A site made of exposed strands and neighbouring loops poses a mixed chemical problem: a binder must satisfy backbone hydrogen bonds while fitting among both nonpolar and charged side chains. Here such a site, on a DUF4625 domain-containing protein from Bacteroidota, was paired with a 64-residue minibinder.

Target sequence: MKTTALSKHILLSCIGIMLLSTACRKIKTFPDTPYIEFVSFTKTQLQVPQKGILCIYFTDGDGDIGLKPDENDTSYNFFIDYYEKQNGNFIKIDLEGSHNARIPILNSSDYEKPLEGHIEIEIEYNNYISPFDTIQFECWLVDRAGNTSNHIFTTPIIVEK

Starting binder: MPDVFVPVEETPENAGQVIIAYPLDEEEDEEFIARMEALGYRRLNDEEAEEYLKAREERRKKYQ

Folding the sequences together gives this model.
């Protein structure tokens, strides 16, 4: 038996350090309101139908993002508005269809944990009837409580004509 | 390796959707994966996820 008082102090210190490290992991927090950032819009198909992938970063501090699945539920919680640059200014254009999306529940209501990640959504970005070639999308999330995230804009997108 | 999910059945509301999540620890990751699968999402295996993330980065370089 060669355990010394110094060895006991070292072992106790190592246990304490491990506990502090675990507590630090639990301290990582995000706002309760949903938060998003624009990451990229990457074109994937340049000929009609013209398509790109919108990538956003998200955080979810209390699990309010997402809608529960329902066989007949067509509601949206991720909103995408379309803008067109006309005479130097981006103008919101009302579309007959929408680019809106439905994001699933990322956390359960029984156990809410902070989550971060990315969401990618394919968008058909062509604007056949417009003479203007520069567009932009505005995006935001609405959680189950009705709280709205910050709004983001894509960088300007050139539509190939 | 992040978890990469795709819809098992595509609808107009989720067409082309991919969810990439960075869970905080391993035990919570298994629980999170089970929840996403119950919501109708499939986790890509490691080979599929690596291929997807690599293809995503190559697309960003090519089409920026």
């Amino acid at each position: 038996m060669k355990t010394t008082a110094l060895s006991k102090h070292i072992l106790l210190s190592c246990i304490g350090i491990m506990l502090l490290s675990t507590a630090c992991r639990k301290i990582k927090t995000f706002p309760d309101t949903p938060y998003i950032e624009f990451v990229s819009f990457t074109k994937t198909q340049l000929q009609v139908p013209q398509k790109g992938i919108l990538c956003i970063y998200f955080t979810d501090g209390d699990g309010d993002i997402g809608l529960k699945p329902d066989e007949n539920d067509t509601s949206y919680n991720f909103f995408i508005d379309y803008y067109e640059k006309q005479n130097g200014n981006f103008i919101k254009i009302d579309l007959e269809g929408s680019h809106n999306a439905r994001i699933p529940i990322l956390n359960s209501s029984d156990y809410e944990k902070p989550l971060e990640g990315h969401i990618e959504i394919e968008i058909e970005y062509n604007n056949y009837i417009s003479p203007f070639d520069t567009i932009q999308f505005e995006c935001w999330l609405v959680d189950r409580a009705g709280n709205t995230s910050n709004h983001i804009f894509t960088t300007p997108i050139i539509v190939e004509k | 390796m992040p978890d990469v999910f795709v819809p098992v059945e595509e609808t107009p509301e989720n067409a082309g959707q991919v969810i990439i999540a960075y869970p905080l620890d391993e035990e919570e990751d298994e629980e999170f994966i089970a929840r996403m699968e119950a919501l109708g999402y499939r986790r890509l295996n490691d080979e599929e996820a690596e291929e997807y993330l690599k293809a995503r980065e190559e697309r960003r370089k090519k089409y920026q």

The binder's second strand ran along target residues E116 to E120, with two helices supplying further contacts. All structures, and all gains, losses and neutral effects, were computational estimates rather than measurements. Each design introduced swaps into the best binder so far, called the reference.

## Design 1

The swaps were Q to L at position 17 and A to L at 21, in the second strand, and R to F at 56, in the second helix. Q17 had hydrogen-bonded to the backbone of target R102, A21 had made little contact, and R56 had formed a salt bridge with target E120.

Together they greatly strengthened the predicted interaction, and this design became the reference. L17 met target F78 and I119, L21 met target F58 and L106, and F56 covered target C55, H118 and E120. Burial of nonpolar surface probably helped, although no single swap could be credited.

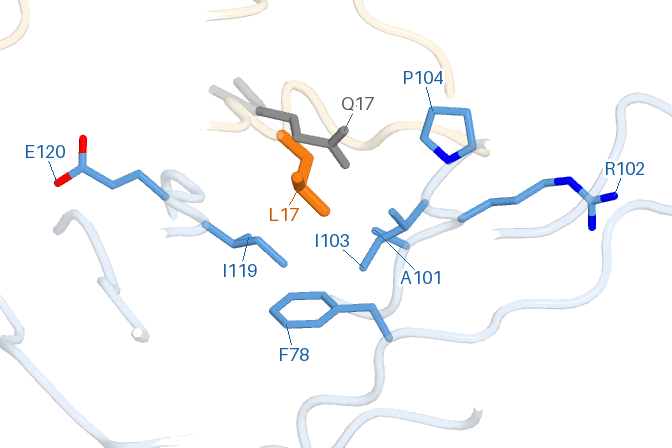
Q to L at position 17, with the old side chain gray, the new one orange, and target residues including F78, R102 and I119 blue. These views use one predicted model apiece and draw its polar contacts as dashes; the discussion ignores those that don't recur across predictions.

## Design 2

F to V at position 32, in the first helix, accompanied Y to R at 52, in the second. F32 had rested on target L106, N107 and S108, and Y52 had hydrogen-bonded to target E120.

Predicted binding regressed from the reference. R52 formed a salt bridge with target E120, but V32 only grazed target L106, suggesting that valine was too short to cover that loop.

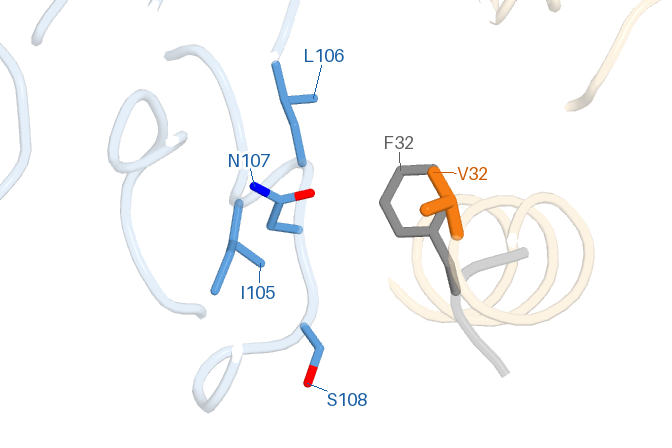
F to V at position 32, beside target I105 to S108.

## Design 3

Y to I at loop position 22 was combined with R to Q at 35, in the first helix. Y22 had contacted target E116 to H118, and R35 had hydrogen-bonded to the backbone of target S108.

This binder outperformed the reference in predicted binding and replaced it. I22 kept the backbone bond to target E116, Q35 bonded to the backbone of target N107, and binder G16 gained a backbone bond to target E122. The extended strand pairing may have contributed.

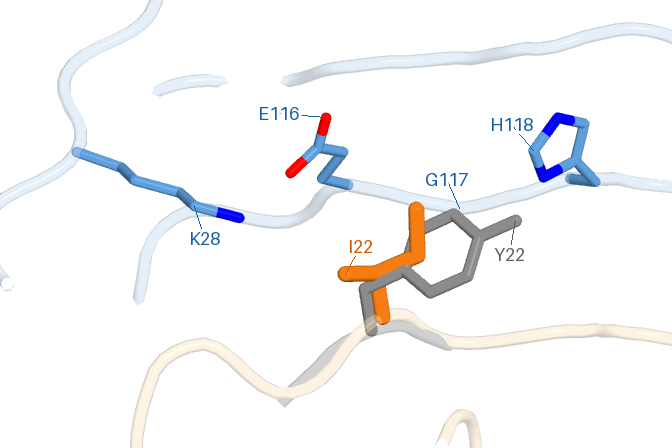
Y to I at position 22, beside target E116, G117 and H118.

## Design 4

The swaps were D to E at position 25, F to L at 32 and Y to F at 41. Loop residue D25 had lacked steady contacts, F32 had covered target L106 to S108, and Y41, in the third strand, had touched target P104.

Binding was expected to stay about the same, and the reference was retained. L32 and F41 kept their predecessors' partners, which probably explained the tolerance.

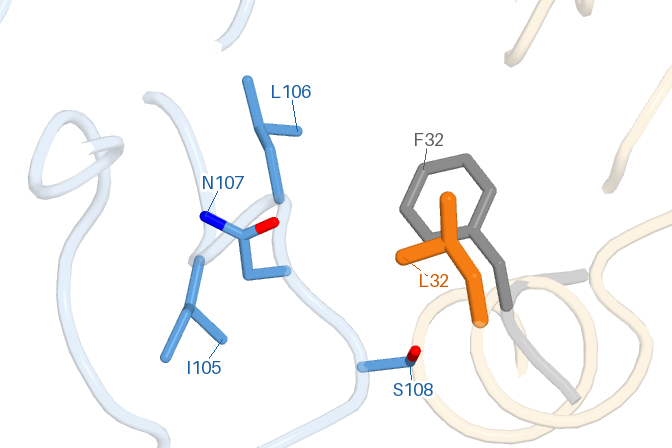
F to L at position 32, beside target I105 to S108.

## Design 5

I to R at position 22 came with L to I at 39, in the first helix, and F to N at 56. On the target, I22 had touched E116 and G117; L39, P69 and P104; and F56, C55, H118 and E120.

The combination weakened the modelled interaction. I39 kept both partners, but R22 lost target G117, and N56 offered only a hydrogen bond to target E120. Reduced packing was a plausible cause.

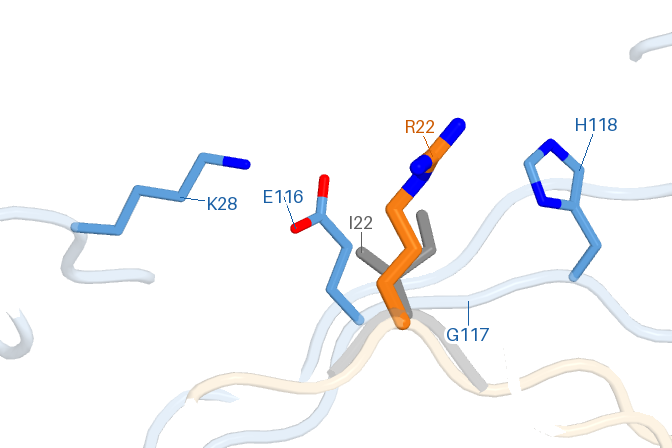
I to R at position 22, beside target E116, G117 and H118.

## Design 6

V to I at position 18 was paired with M to F at 36. V18 had shared a backbone bond with target E120, and M36, in the first helix, had leaned on target L106.

The result was a step back in predicted binding. The backbone bond persisted and F36 additionally reached target P104, so the contacts did not explain the decline.

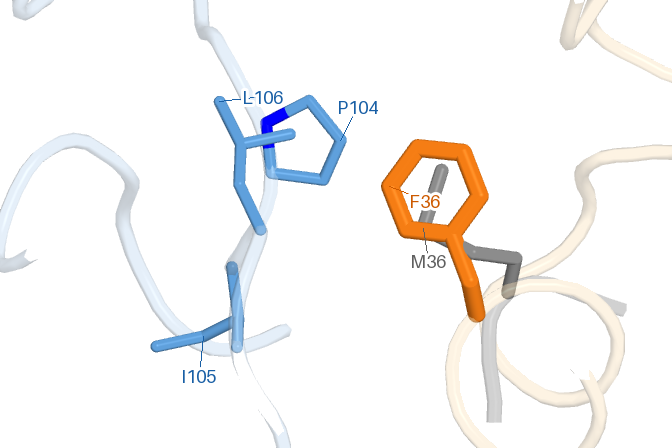
M to F at position 36, beside target P104, I105 and L106.

## Design 7

The swaps were A to Q at loop position 15 and K to R at 62, in the second helix. A15 had brushed target I121 and E122, while K62 had no steady partner.

This binder roughly matched the reference in predicted binding and was not kept. Q15 hydrogen-bonded to the target backbone at S98 and N100, a gain perhaps offset by loss of the bond between binder G16 and target E122.

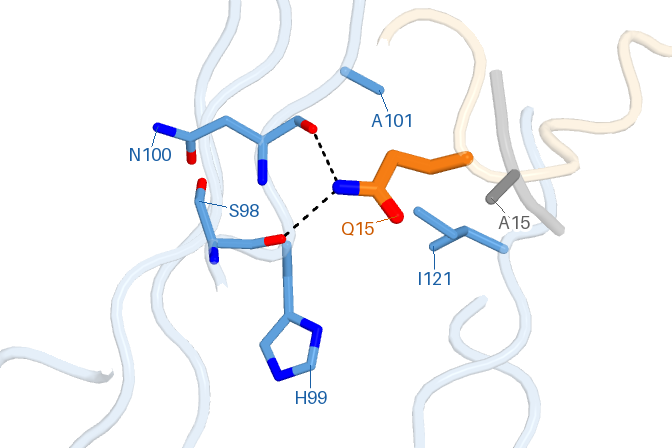
A to Q at position 15, beside target S98, N100 and A101.

## Design 8

E to W at loop position 13 joined F to L at 32 and R to L at 59, in the second helix. E13 had contacted target T74, Y76 and R102, and F32 target L106 to S108. R59 had touched target T42 and I53 and formed a salt bridge with target E120.

These swaps were expected to weaken binding. W13 touched only target R102, without the former backbone bond, and L59 only target T42. These losses seemed the likelier causes, since L32 had been tolerated in design 4.

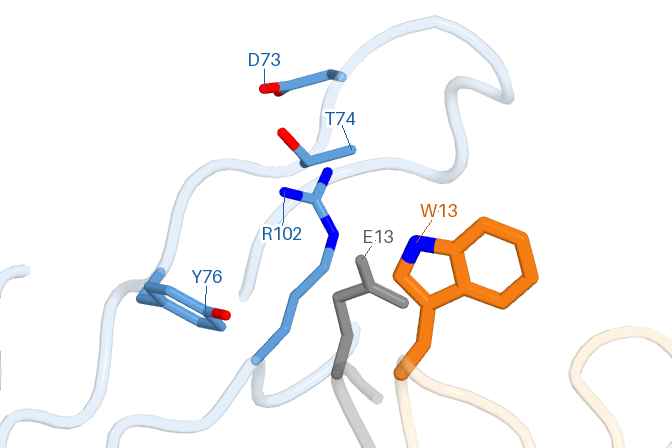
E to W at position 13, beside target T74, Y76 and R102.

## Design 9

A to Q at position 15 returned with A to T at 49 and Y to G at 63, both in the second helix. A15 had made marginal contact and A49 nothing steady, whereas Y63 had lain against target F38, S40 and F41.

The set left the predicted interaction essentially unchanged and was not adopted. Q15 again bonded to the target backbone, while G63 made only glancing contact. Either the tyrosine was dispensable or gains elsewhere compensated.

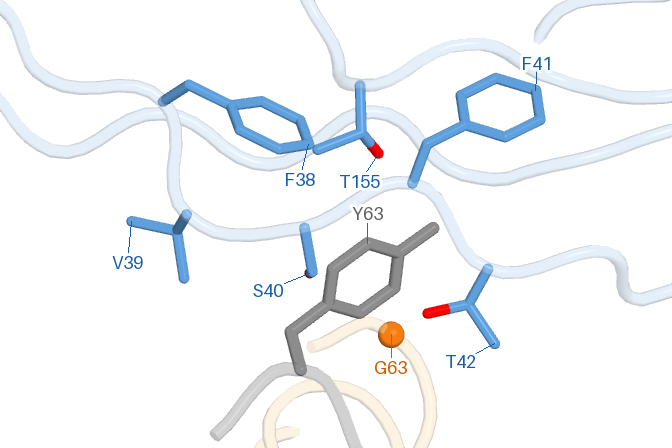
Y to G at position 63, beside target F38, S40 and F41.

## Design 10

The swaps were L to W at position 17, I to V at 19 and I to Y at 22. L17 had nestled among target F78, A101, I103 and I121. I19 had touched target P104 and L106, and I22 target E116 and G117.

Predicted binding fell far below the reference. The binder shifted: W17 touched a broad patch but lost target F78, V19 lost target P104, and binder E13 lost target T74 and R102. Tryptophan may have been too bulky for the original fit.

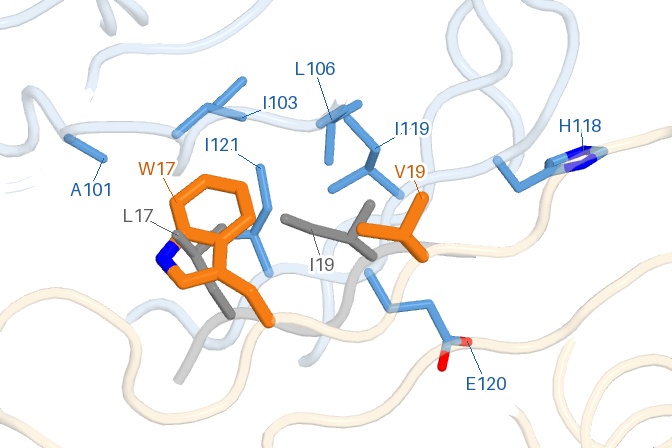
L to W at position 17 and I to V at 19, beside target I103, L106, I119 and I121.

## Design 11

L to E at position 17 accompanied D to L at loop position 29. L17 had occupied the nonpolar patch around target F78, and D29 had skimmed target S108 and K113.

This binder underperformed the reference in modelled binding. E17 made scant contact, L29 had no steady partner, and the binder moved into a different strand pairing. The patch probably disfavored a buried charge.

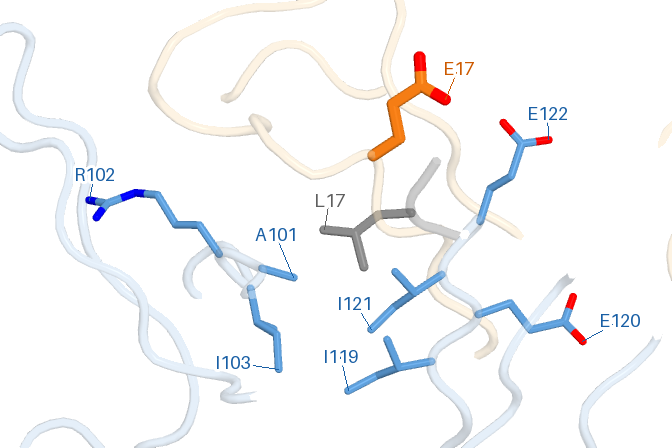
L to E at position 17, beside target A101, I103 and I121.

## Design 12

The swaps were I to Y at position 22, D to E at 29 and M to L at 36. I22 had contacted target E116 and G117, D29 very little, and M36 target L106.

Binding was expected to remain much as it was, so the reference stood. Y22 regained target H118 and L36 kept target L106. This tolerance of tyrosine cautioned against crediting isoleucine alone for design 3.

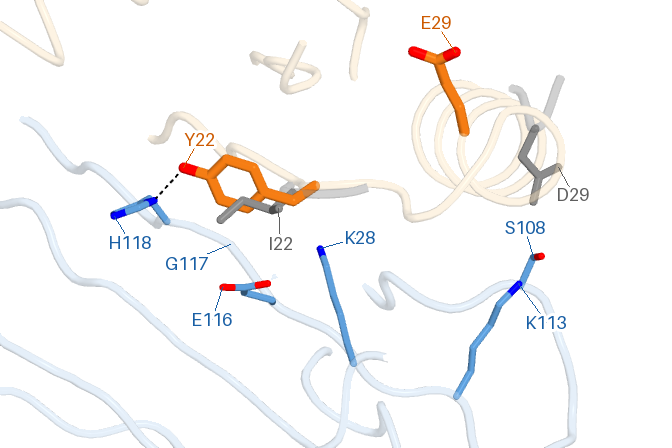
I to Y at position 22 and D to E at 29, beside target K28, K113, E116 and H118.

## Design 13

E to A at position 51 and K to R at 62 replaced second-helix residues without steady target contacts.

The pair had no clear effect on the computed interaction and was not kept. A51 stayed clear and R62 only grazed target T42, consistent with peripheral positions.

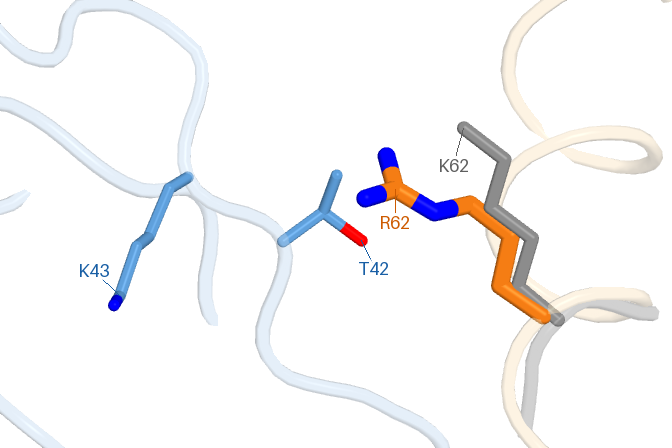
K to R at position 62, beside target T42 and K43.

## Design 14

I to Y at position 22 was paired with F to Q at 56. I22 had touched target E116 and G117, and F56 target C55, H118 and E120.

The prediction was a regression from the reference. Y22 again reached target H118, but Q56 scarcely met the target. Because Y22 had been tolerated in design 12, loss of the phenyl ring was the likelier cause.

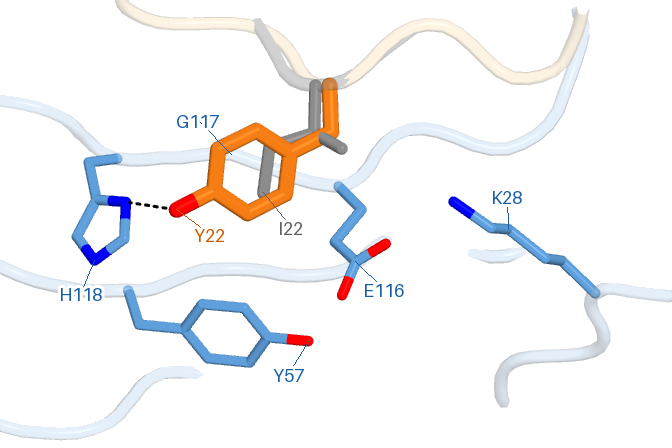
I to Y at position 22, beside target E116, G117 and H118.

## Design 15

The swaps were A to G at position 15, D to E at 29 and F to A at 56. Of the old residues, only F56 had made substantial contact, over target C55, H118 and E120.

This binder fell short of the reference in predicted binding. All three new residues made only faint contact, and binder E13 lost target T74 and R102. Alanine probably left the patch uncovered, and glycine may have loosened the binder's loop.

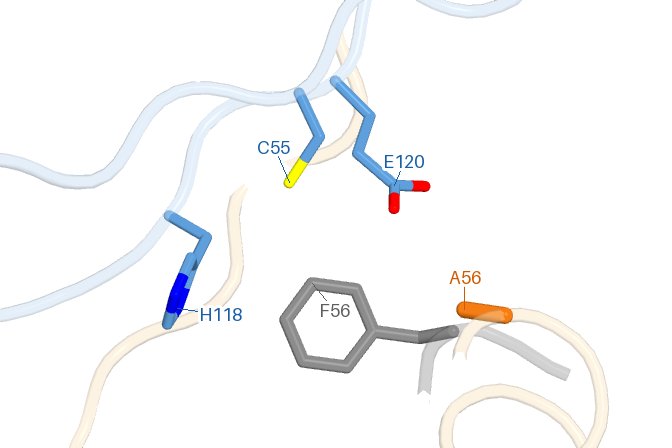
F to A at position 56, beside target C55, H118 and E120.

## Design 16

E to D at loop position 26 accompanied K to R at 62. Neither old residue had a steady target partner.

The swaps were expected to leave binding about level and were not adopted. Both conserved charge and stayed off the interface, which probably explained the result.

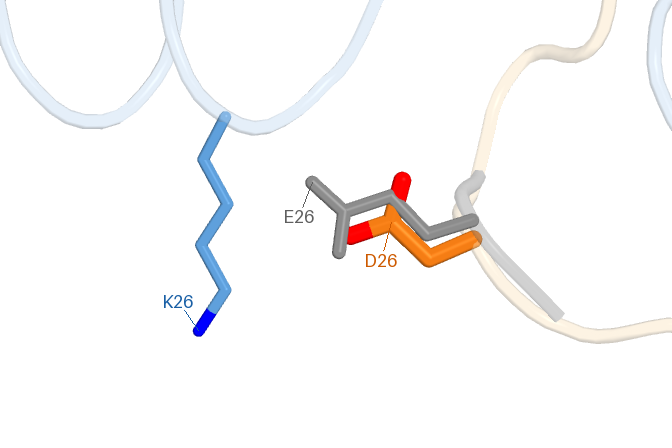
E to D at position 26, with target K26.

## Design 17

G to M at loop position 16 was combined with R to L at 59. G16 had shared a backbone bond with target E122, and R59 had engaged target T42, I53 and E120.

These swaps weakened the predicted interaction. The binder shifted, losing that backbone bond, the salt bridge to target E120 and the hold of binder E13 on target R102. Either swap could have been responsible.

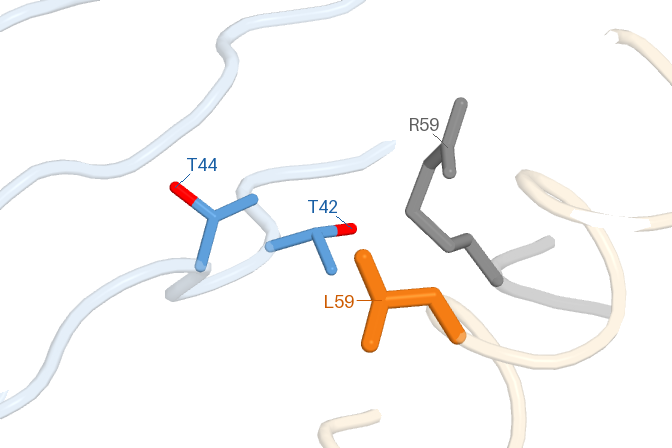
R to L at position 59, beside target T42 and T44, with the old binder overlaid on the new pose.

## What the predictions favored

Design 3 was the best overall, with far better predicted binding than the start and a confidently modelled interface. It carried L17, L21 and F56 from design 1, plus I22 and Q35.

Final binder: MPDVFVPVEETPENAGLVIILIPLDEEEDEEFIAQMEALGYRRLNDEEAEEYLKAFEERRKKYQ

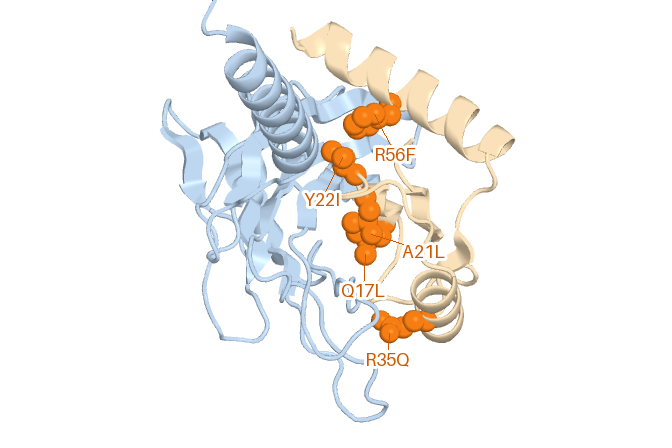
The final complex, with the target pale blue, the binder pale orange, and side chains differing from the start as orange spheres.

The predictions favored a binder whose residues 16, 18, 20 and 22 paired through the backbone with target E122, E120, H118 and E116. Around this seam they favored medium-sized aliphatic side chains at binder positions 17, 19 and 21, phenylalanine at 56 over target C55 and H118, and phenylalanine or leucine at 32 against target L106. Binder E13, G16 and R59 appeared worth preserving for their backbone bonds or salt bridge. Binder position 22 accepted isoleucine or tyrosine, 36 accepted methionine or leucine, and peripheral swaps brought no predicted gain.

The predictions disfavored designs with tryptophan or glutamate at 17, valine at 32, small or polar residues at 56, leucine at 59, or I18 together with F36. Every design that lost the backbone bond between binder position 13 and target R102 was also predicted to bind more weakly. Because swaps were always made in groups, these preferences at individual positions remained inferences.